The target is dUTP diphosphatase from Pseudomonadota.

Target sequence: MDLRALLDAPLTLEPGQCELVRTGLAIHIGDPNLAGLILPRSGLGHKHGIVLGNLVGLIDSDYQGELMISTWNRGNTTFVLEPFERLAQYVLVPVVQAELQVVESFETSLRGEGGFGSSGRH

Starting minibinder sequence: RSSKIRGVRLDLIYPEDGSNGGHPKEIIVTIFYRAAEADEEDEEEDRAALRSLMRAAVRNLSPQDLAAFRIFIVLQ

Co-folded model of the target and the binder:
């Protein structure tokens, strides 16, 4: 999904300038098995030196705020960002949630006599 | 062909104390959207709809109201 610049007029970015650009979008994922990634556009980065100031954005599934794009001109020429221009990409990705099971030892089970041979207590 | 947009809602949220000169403090267009099954044509149509909405907001809202505007996408 494209994230576009919500601007009412062109924004000029001089070499080295970093500006926070509105997208006008807030996205509630709602599924904790998913996360959002905000990625730079290869065309802007390669051709014009326009990248994200935070490089890659990770968006939690419960985030509901407006998506803001830190836009950084790493190039050596002035860049003009037009209203509604595609500035970044938004991608949903599955995330794996780890559940840790802490065990003491199989041999320390209160149910067993040094193993799985449990007495009638369990 | 079907859009993944399942519903649209507009909310104008005003300050409790009546400040802000009668302007809302938030203008929220909520889009209820199903993300799970992408057809490329349906996705392009939905992107065009979102772009048109942003364009209409910039065209029709004052700078003050535009600052209060956002589109809130709820994935289902």
């Amino acid at each position: 999904m494209d994230l576009r610049a919500l601007l009412d007029a062109p924004l000029t970015l001089e070499p080295g300038q970093c500006e926070l650009v509105r997208t006008g979008l807030a996205i509630h994922i709602g599924d904790p098995n998913l996360a959002g990634l905000i990625l730079p556009r290869s065309g802007l980065g390669h051709k014009h030196g326009i990248v994200l100031g935070n490089l890659v954005g990770l968006i939690d599934s419960d985030y509901q705020g407006e998506l803001m794009i830190s836009t950084w001109n790493r190039g050596n020429t002035t860049f003009v960002l037009e209203p509604f221009e595609r500035l970044a990409q938004y991608v949903l990705v599955p995330v794996v949630q780890a559940e840790l099971q802490v065990v003491e030892s199989f041999e320390t089970s209160l149910r067993g006599e040094g193993g799985f041979g449990s007495s009638g207590r369990h | 062909r079907s859009s993944k947009i399942r519903g649209v809602r507009l909310d104008l949220i005003y300050p409790e104390d009546g400040s802000n000169g009668g302007h809302p403090k938030e203008i929220i267009v909520t889009i209820f959207y199903r993300a799970a099954e992408a057809d490329e044509e349906d996705e392009e149509e939905d992107r065009a709809a979102l772009r048109s909405l942003m364009r209409a907001a910039v065209r029709n809202l004052s700078p003050q109201d535009l600052a209060a505007f956002r589109i809130f996408i709820v994935l289902q």

All structures and outcomes here come from computed predictions of the complex, not from measurements.

Is R51L predicted to make this design a better binder?

Result: Yes, it is. In the binder's first helix, Arg51 lies against target Arg4, putting two positive charges together. Leucine keeps that contact and also reaches target Phe84, so it probably both relieves repulsion and adds nonpolar packing. This variant becomes the current lead.

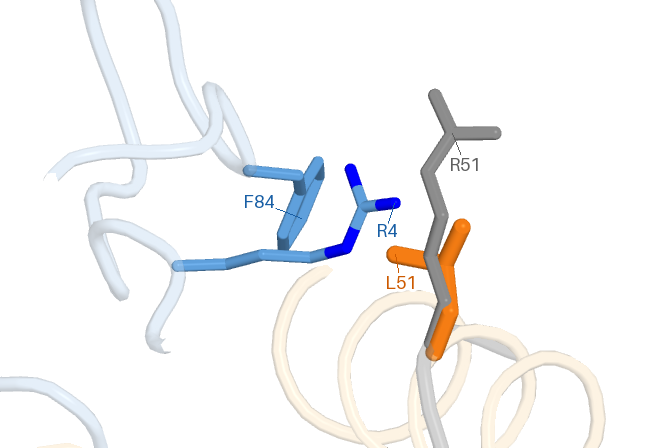
R51L beside target Arg4 and Phe84, with the old side chain gray, the new one orange and target residues blue. Here and below, any dashes link polar atoms that lie close in one sampled model; some don't hold up in repeat predictions, and the text doesn't count them.

Is the F72V variant expected to bind the target worse?

Result: Yes, far worse in the prediction. Phe72, on the binder's third strand, rests against target Ala26, His28 and Gln64. With valine, no reliable complex emerges. Its branching close to the backbone may fit poorly here.

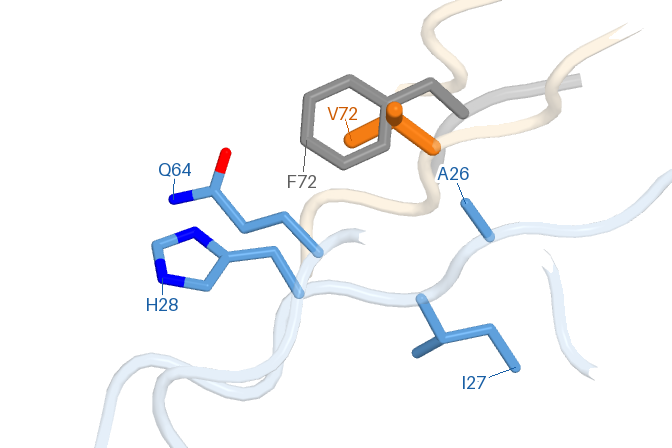
F72V overlaid on the lead's pose, near target Ala26, His28 and Gln64.

Predict the outcome of R47E with L51Q on complex formation.

Result: Complex formation is predicted to be strongly disfavoured. Binder Arg47 only grazes target Met1, while Leu51 lies against target Arg4 and Phe84. Polar glutamine may weaken that packing, but the variant cannot be placed confidently and neither change is isolated.

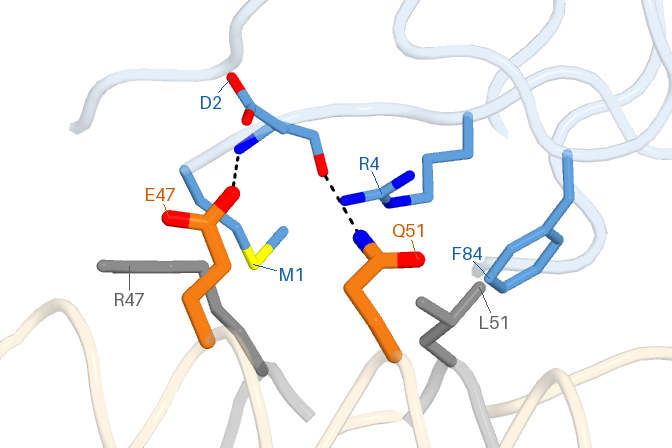
R47E and L51Q with target Met1, Arg4 and Phe84.

Is the effect of L51H with F72I on predicted affinity positive, negative, or null?

Result: Strongly negative. The binding arrangement becomes uncertain. Histidine brings polarity next to target Phe84, and isoleucine repeats valine's branching beside target Ala26. Either could be responsible.

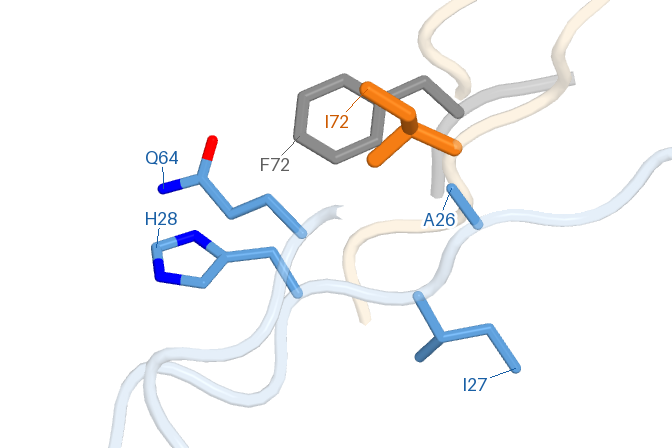
F72I overlaid on the lead's pose, near target Ala26, His28 and Gln64.

Are L50D and I73H together predicted to make a better binder?

Result: No, a far worse one. Binder Leu50 brushes target Met1, while Ile73 contacts target Ile27 and forms backbone hydrogen bonds with Ala26 and His28. The variant has no dependable placement, perhaps because polar groups are costly to bury against these nonpolar side chains.

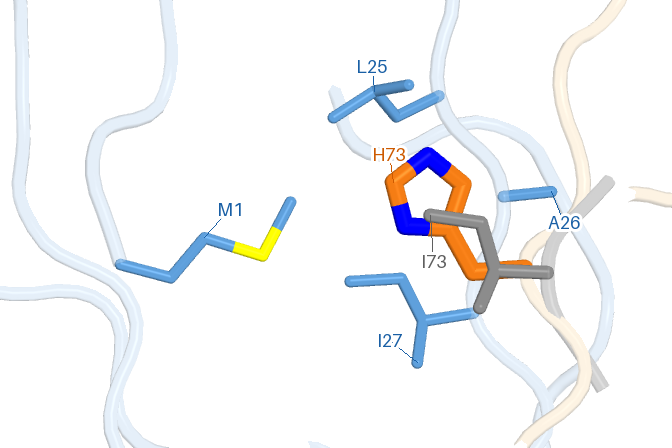
I73H overlaid on the lead's pose, near target Leu25, Ala26 and Ile27.

Is the variant with R47D and F72L expected to bind worse?

Result: No, it is predicted to bind better. Where binder Arg47 hardly reached target Met1, Asp47 forms salt bridges with target Arg4 and Arg86. Binder Leu72 retains only the packing on target Ala26. The charge pairing is a plausible cause, though the two changes cannot be separated. Both pass into the current lead.

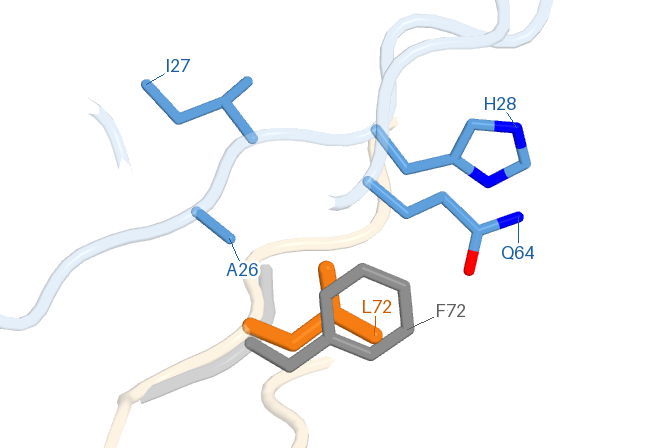
F72L with target Ala26, His28 and Gln64.

Predict the outcome of M54R with L75K on complex formation.

Result: It is predicted to be heavily disfavoured. Binder Met54 sits against target Arg4, Leu6 and Phe84, and binder Leu75 against target Ile27, Ile29 and Leu92. No convincing complex remains. Both changes put positive charge into largely hydrophobic surroundings, and either may account for the loss.

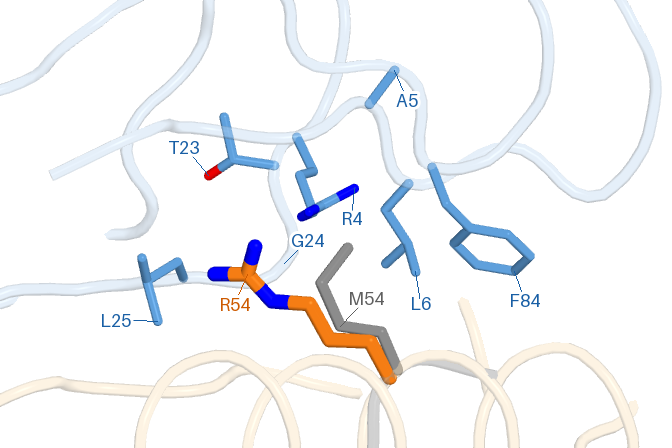
M54R overlaid on the lead's pose, near target Arg4, Leu6 and Phe84.

Is the effect of L66I with L72E on computed affinity positive, negative, or null?

Result: Negative, by a wide margin. Leu66, in the binder's second helix, hydrogen-bonds through its backbone to target Arg22, and binder Leu72 covers target Ala26. The variant's position is unresolved. A charge beside that alanine may be unfavourable, but this pair alone cannot show it.

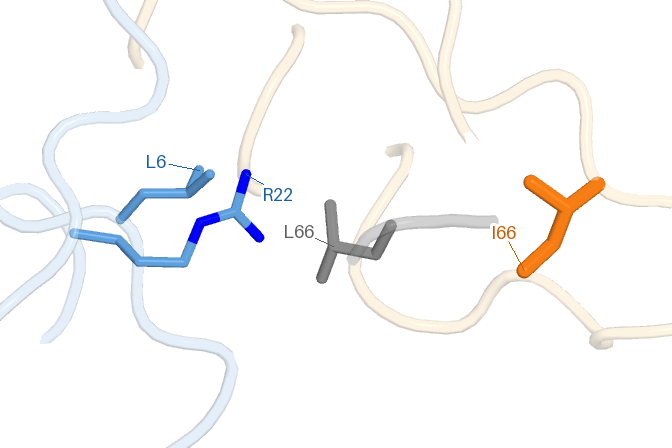
L66I overlaid on the lead's pose, near target Leu6 and Arg22.

Is D46L predicted to make the current lead a better binder?

Result: Yes, a far better one. Asp46, in the binder's first helix, has no consistent partner on the target. Leucine there meets target Met1, and binder Leu50 now settles against target Leu25. The gain probably reflects a broader hydrophobic contact. This variant becomes the current lead.

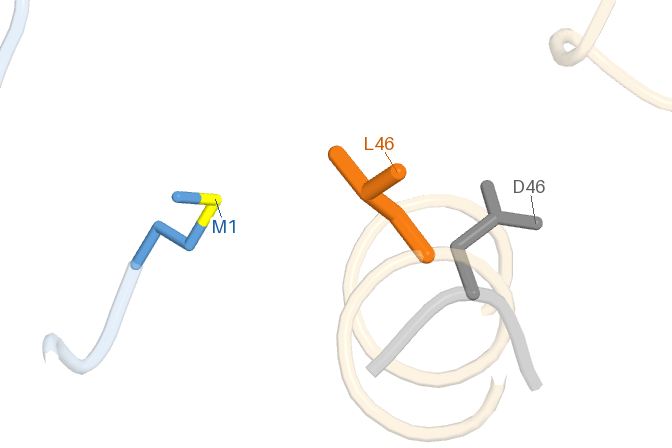
D46L with target Met1.

Is the L66I variant expected to bind the target worse?

Result: No, predicted binding is about equal, so the lead stays. The hydrogen bond to target Arg22 uses the binder's backbone and survives the swap. This points to L72E as the likelier problem in the earlier pair, although the lead has since changed.

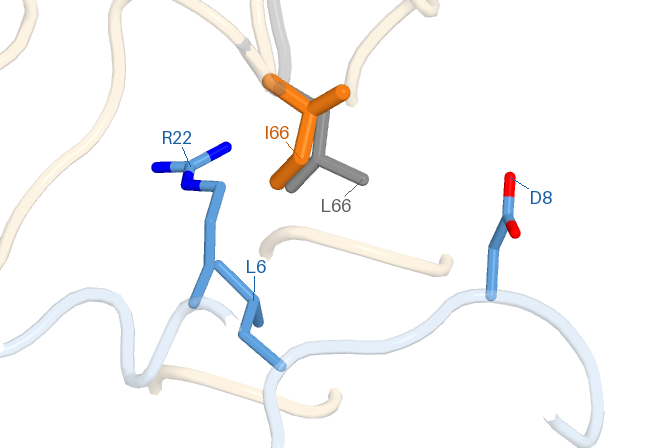
L66I with target Leu6, Asp8 and Arg22.

Predict the outcome of L50V with R55L on complex formation.

Result: The pair is predicted to leave it essentially unaffected. Binder Val50 still contacts target Leu25, and Leu55 takes over the arginine's packing against target Phe84, suggesting that this contact needs no charge. Binder Ile73 gains a contact with target Met1, without net benefit. Neither change is kept.

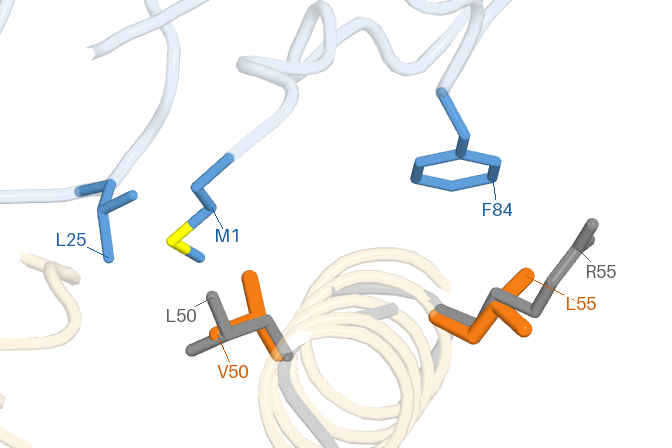
L50V and R55L with target Met1, Leu25 and Phe84.

Is the effect of R70L with V74W on predicted affinity positive, negative, or null?

Result: Strongly negative. On the binder's third strand, Arg70 only skims target Gly24 and Gln64, as Val74 does target His28. Such slight contacts do not explain why the variant lacks a credible bound structure.

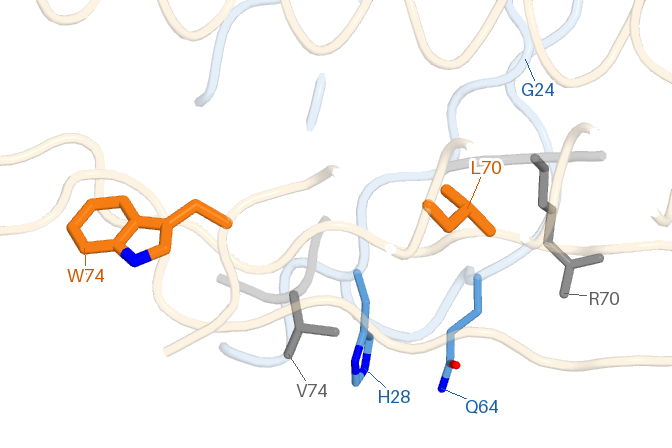
R70L and V74W overlaid on the lead's pose, near target Gly24, His28 and Gln64.

Is F69Y predicted to make a better binder?

Result: No, it is much the same, and the lead stands. This binder strand position bonds to target Arg22 through its backbone with either residue, so tyrosine's hydroxyl appears to add little.

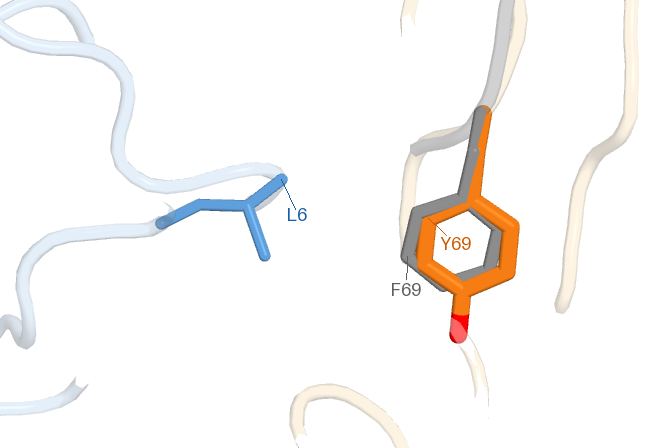
F69Y with target Leu6.

Is the M54L variant expected to bind the target worse?

Result: No, about equally in the model. Leucine loses methionine's contact with target Arg4 but preserves those with Leu6 and Phe84, which may be sufficient. The lead keeps Met54.

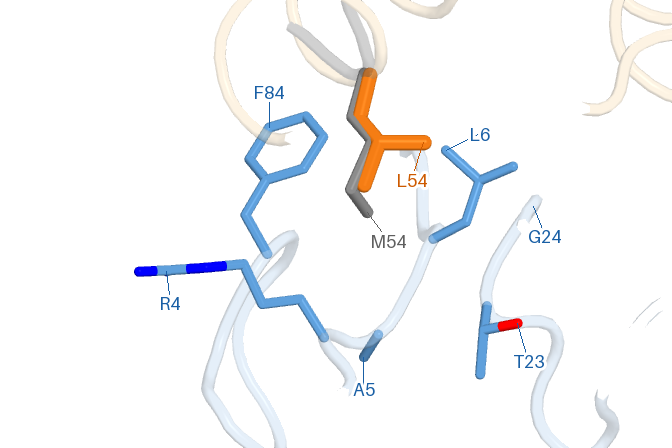
M54L with target Arg4, Leu6 and Phe84.

Predict the outcome of L72A on complex formation.

Result: Little difference is predicted, and the lead keeps Leu72. Alanine gives up leucine's packing, only brushing target Ala26 and His28, while binder Val74 gains contact with that histidine. Since so small a residue is tolerated, valine's earlier penalty more likely reflects shape than lost bulk.

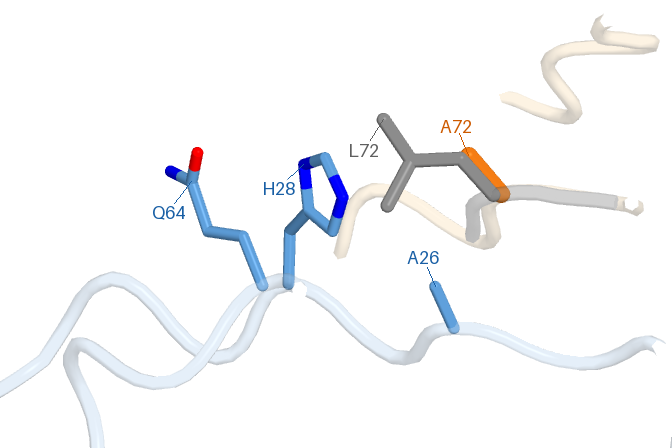
L72A with target Ala26, His28 and Gln64.

Is the effect of A67E on modelled affinity positive, negative, or null?

Result: Essentially null. Ala67, in the binder's second helix, makes only glancing contact with target Arg22. Glutamate does likewise and forms no salt bridge despite the opposite charges. It is not carried forward.

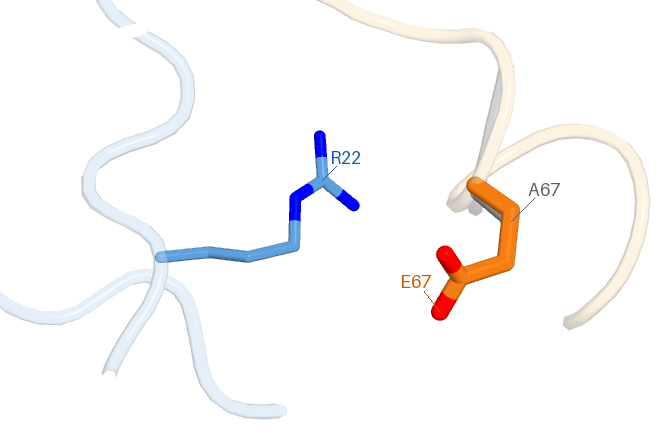
A67E with target Arg22.

Is M54E predicted to make a better binder?

Result: No, it is about the same, so Met54 stays. Glutamate still contacts target Leu6 and Phe84, presumably through its methylene groups, but loses the packing against target Arg4 and forms no salt bridge with it.

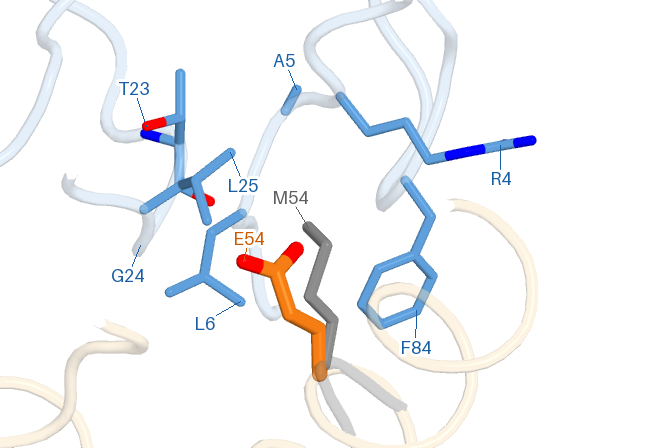
M54E with target Arg4, Leu6 and Phe84.

The best design overall carries D46L, R47D, R51L and F72L, and is predicted to bind far better than the start.

Final sequence: RSSKIRGVRLDLIYPEDGSNGGHPKEIIVTIFYRAAEADEEDEEELDAALLSLMRAAVRNLSPQDLAAFRILIVLQ

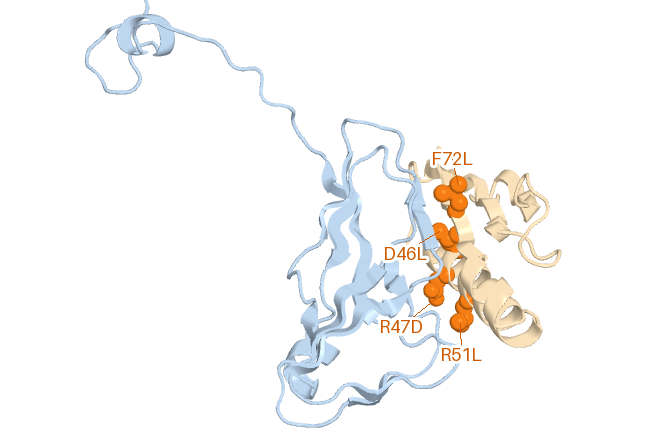
The whole final complex, with the target pale blue, the binder pale orange and side chains that differ from the start as orange spheres.

The predictions favour a binder that grips this target with a strand and a helix. On the strand, Ile71, Ile73 and Leu75 pair their backbones with target Gly24, Ala26 and His28, and lay hydrophobic side chains over target Leu25, Ile27, Ile29 and Leu92. On the helix, leucines at 46 and 51 suit target Met1 and Phe84, supported by nonpolar residues at 50 and 58. Binder Asp47 pairs with target Arg4, though its separate contribution is unknown.

Other binder positions allow more freedom. Position 54 accepts methionine, leucine or glutamate, position 72 accepts leucine or alanine, and positions 66 and 69, which hold target Arg22 through the backbone, tolerate conservative swaps. The predictions argue against arginine at 51 and valine at 72. Less certainly, because the evidence comes from paired changes, they also disfavour isoleucine or glutamate at 72, polar or charged residues at 50, 51, 73 and 75, arginine at 54, and R70L combined with V74W.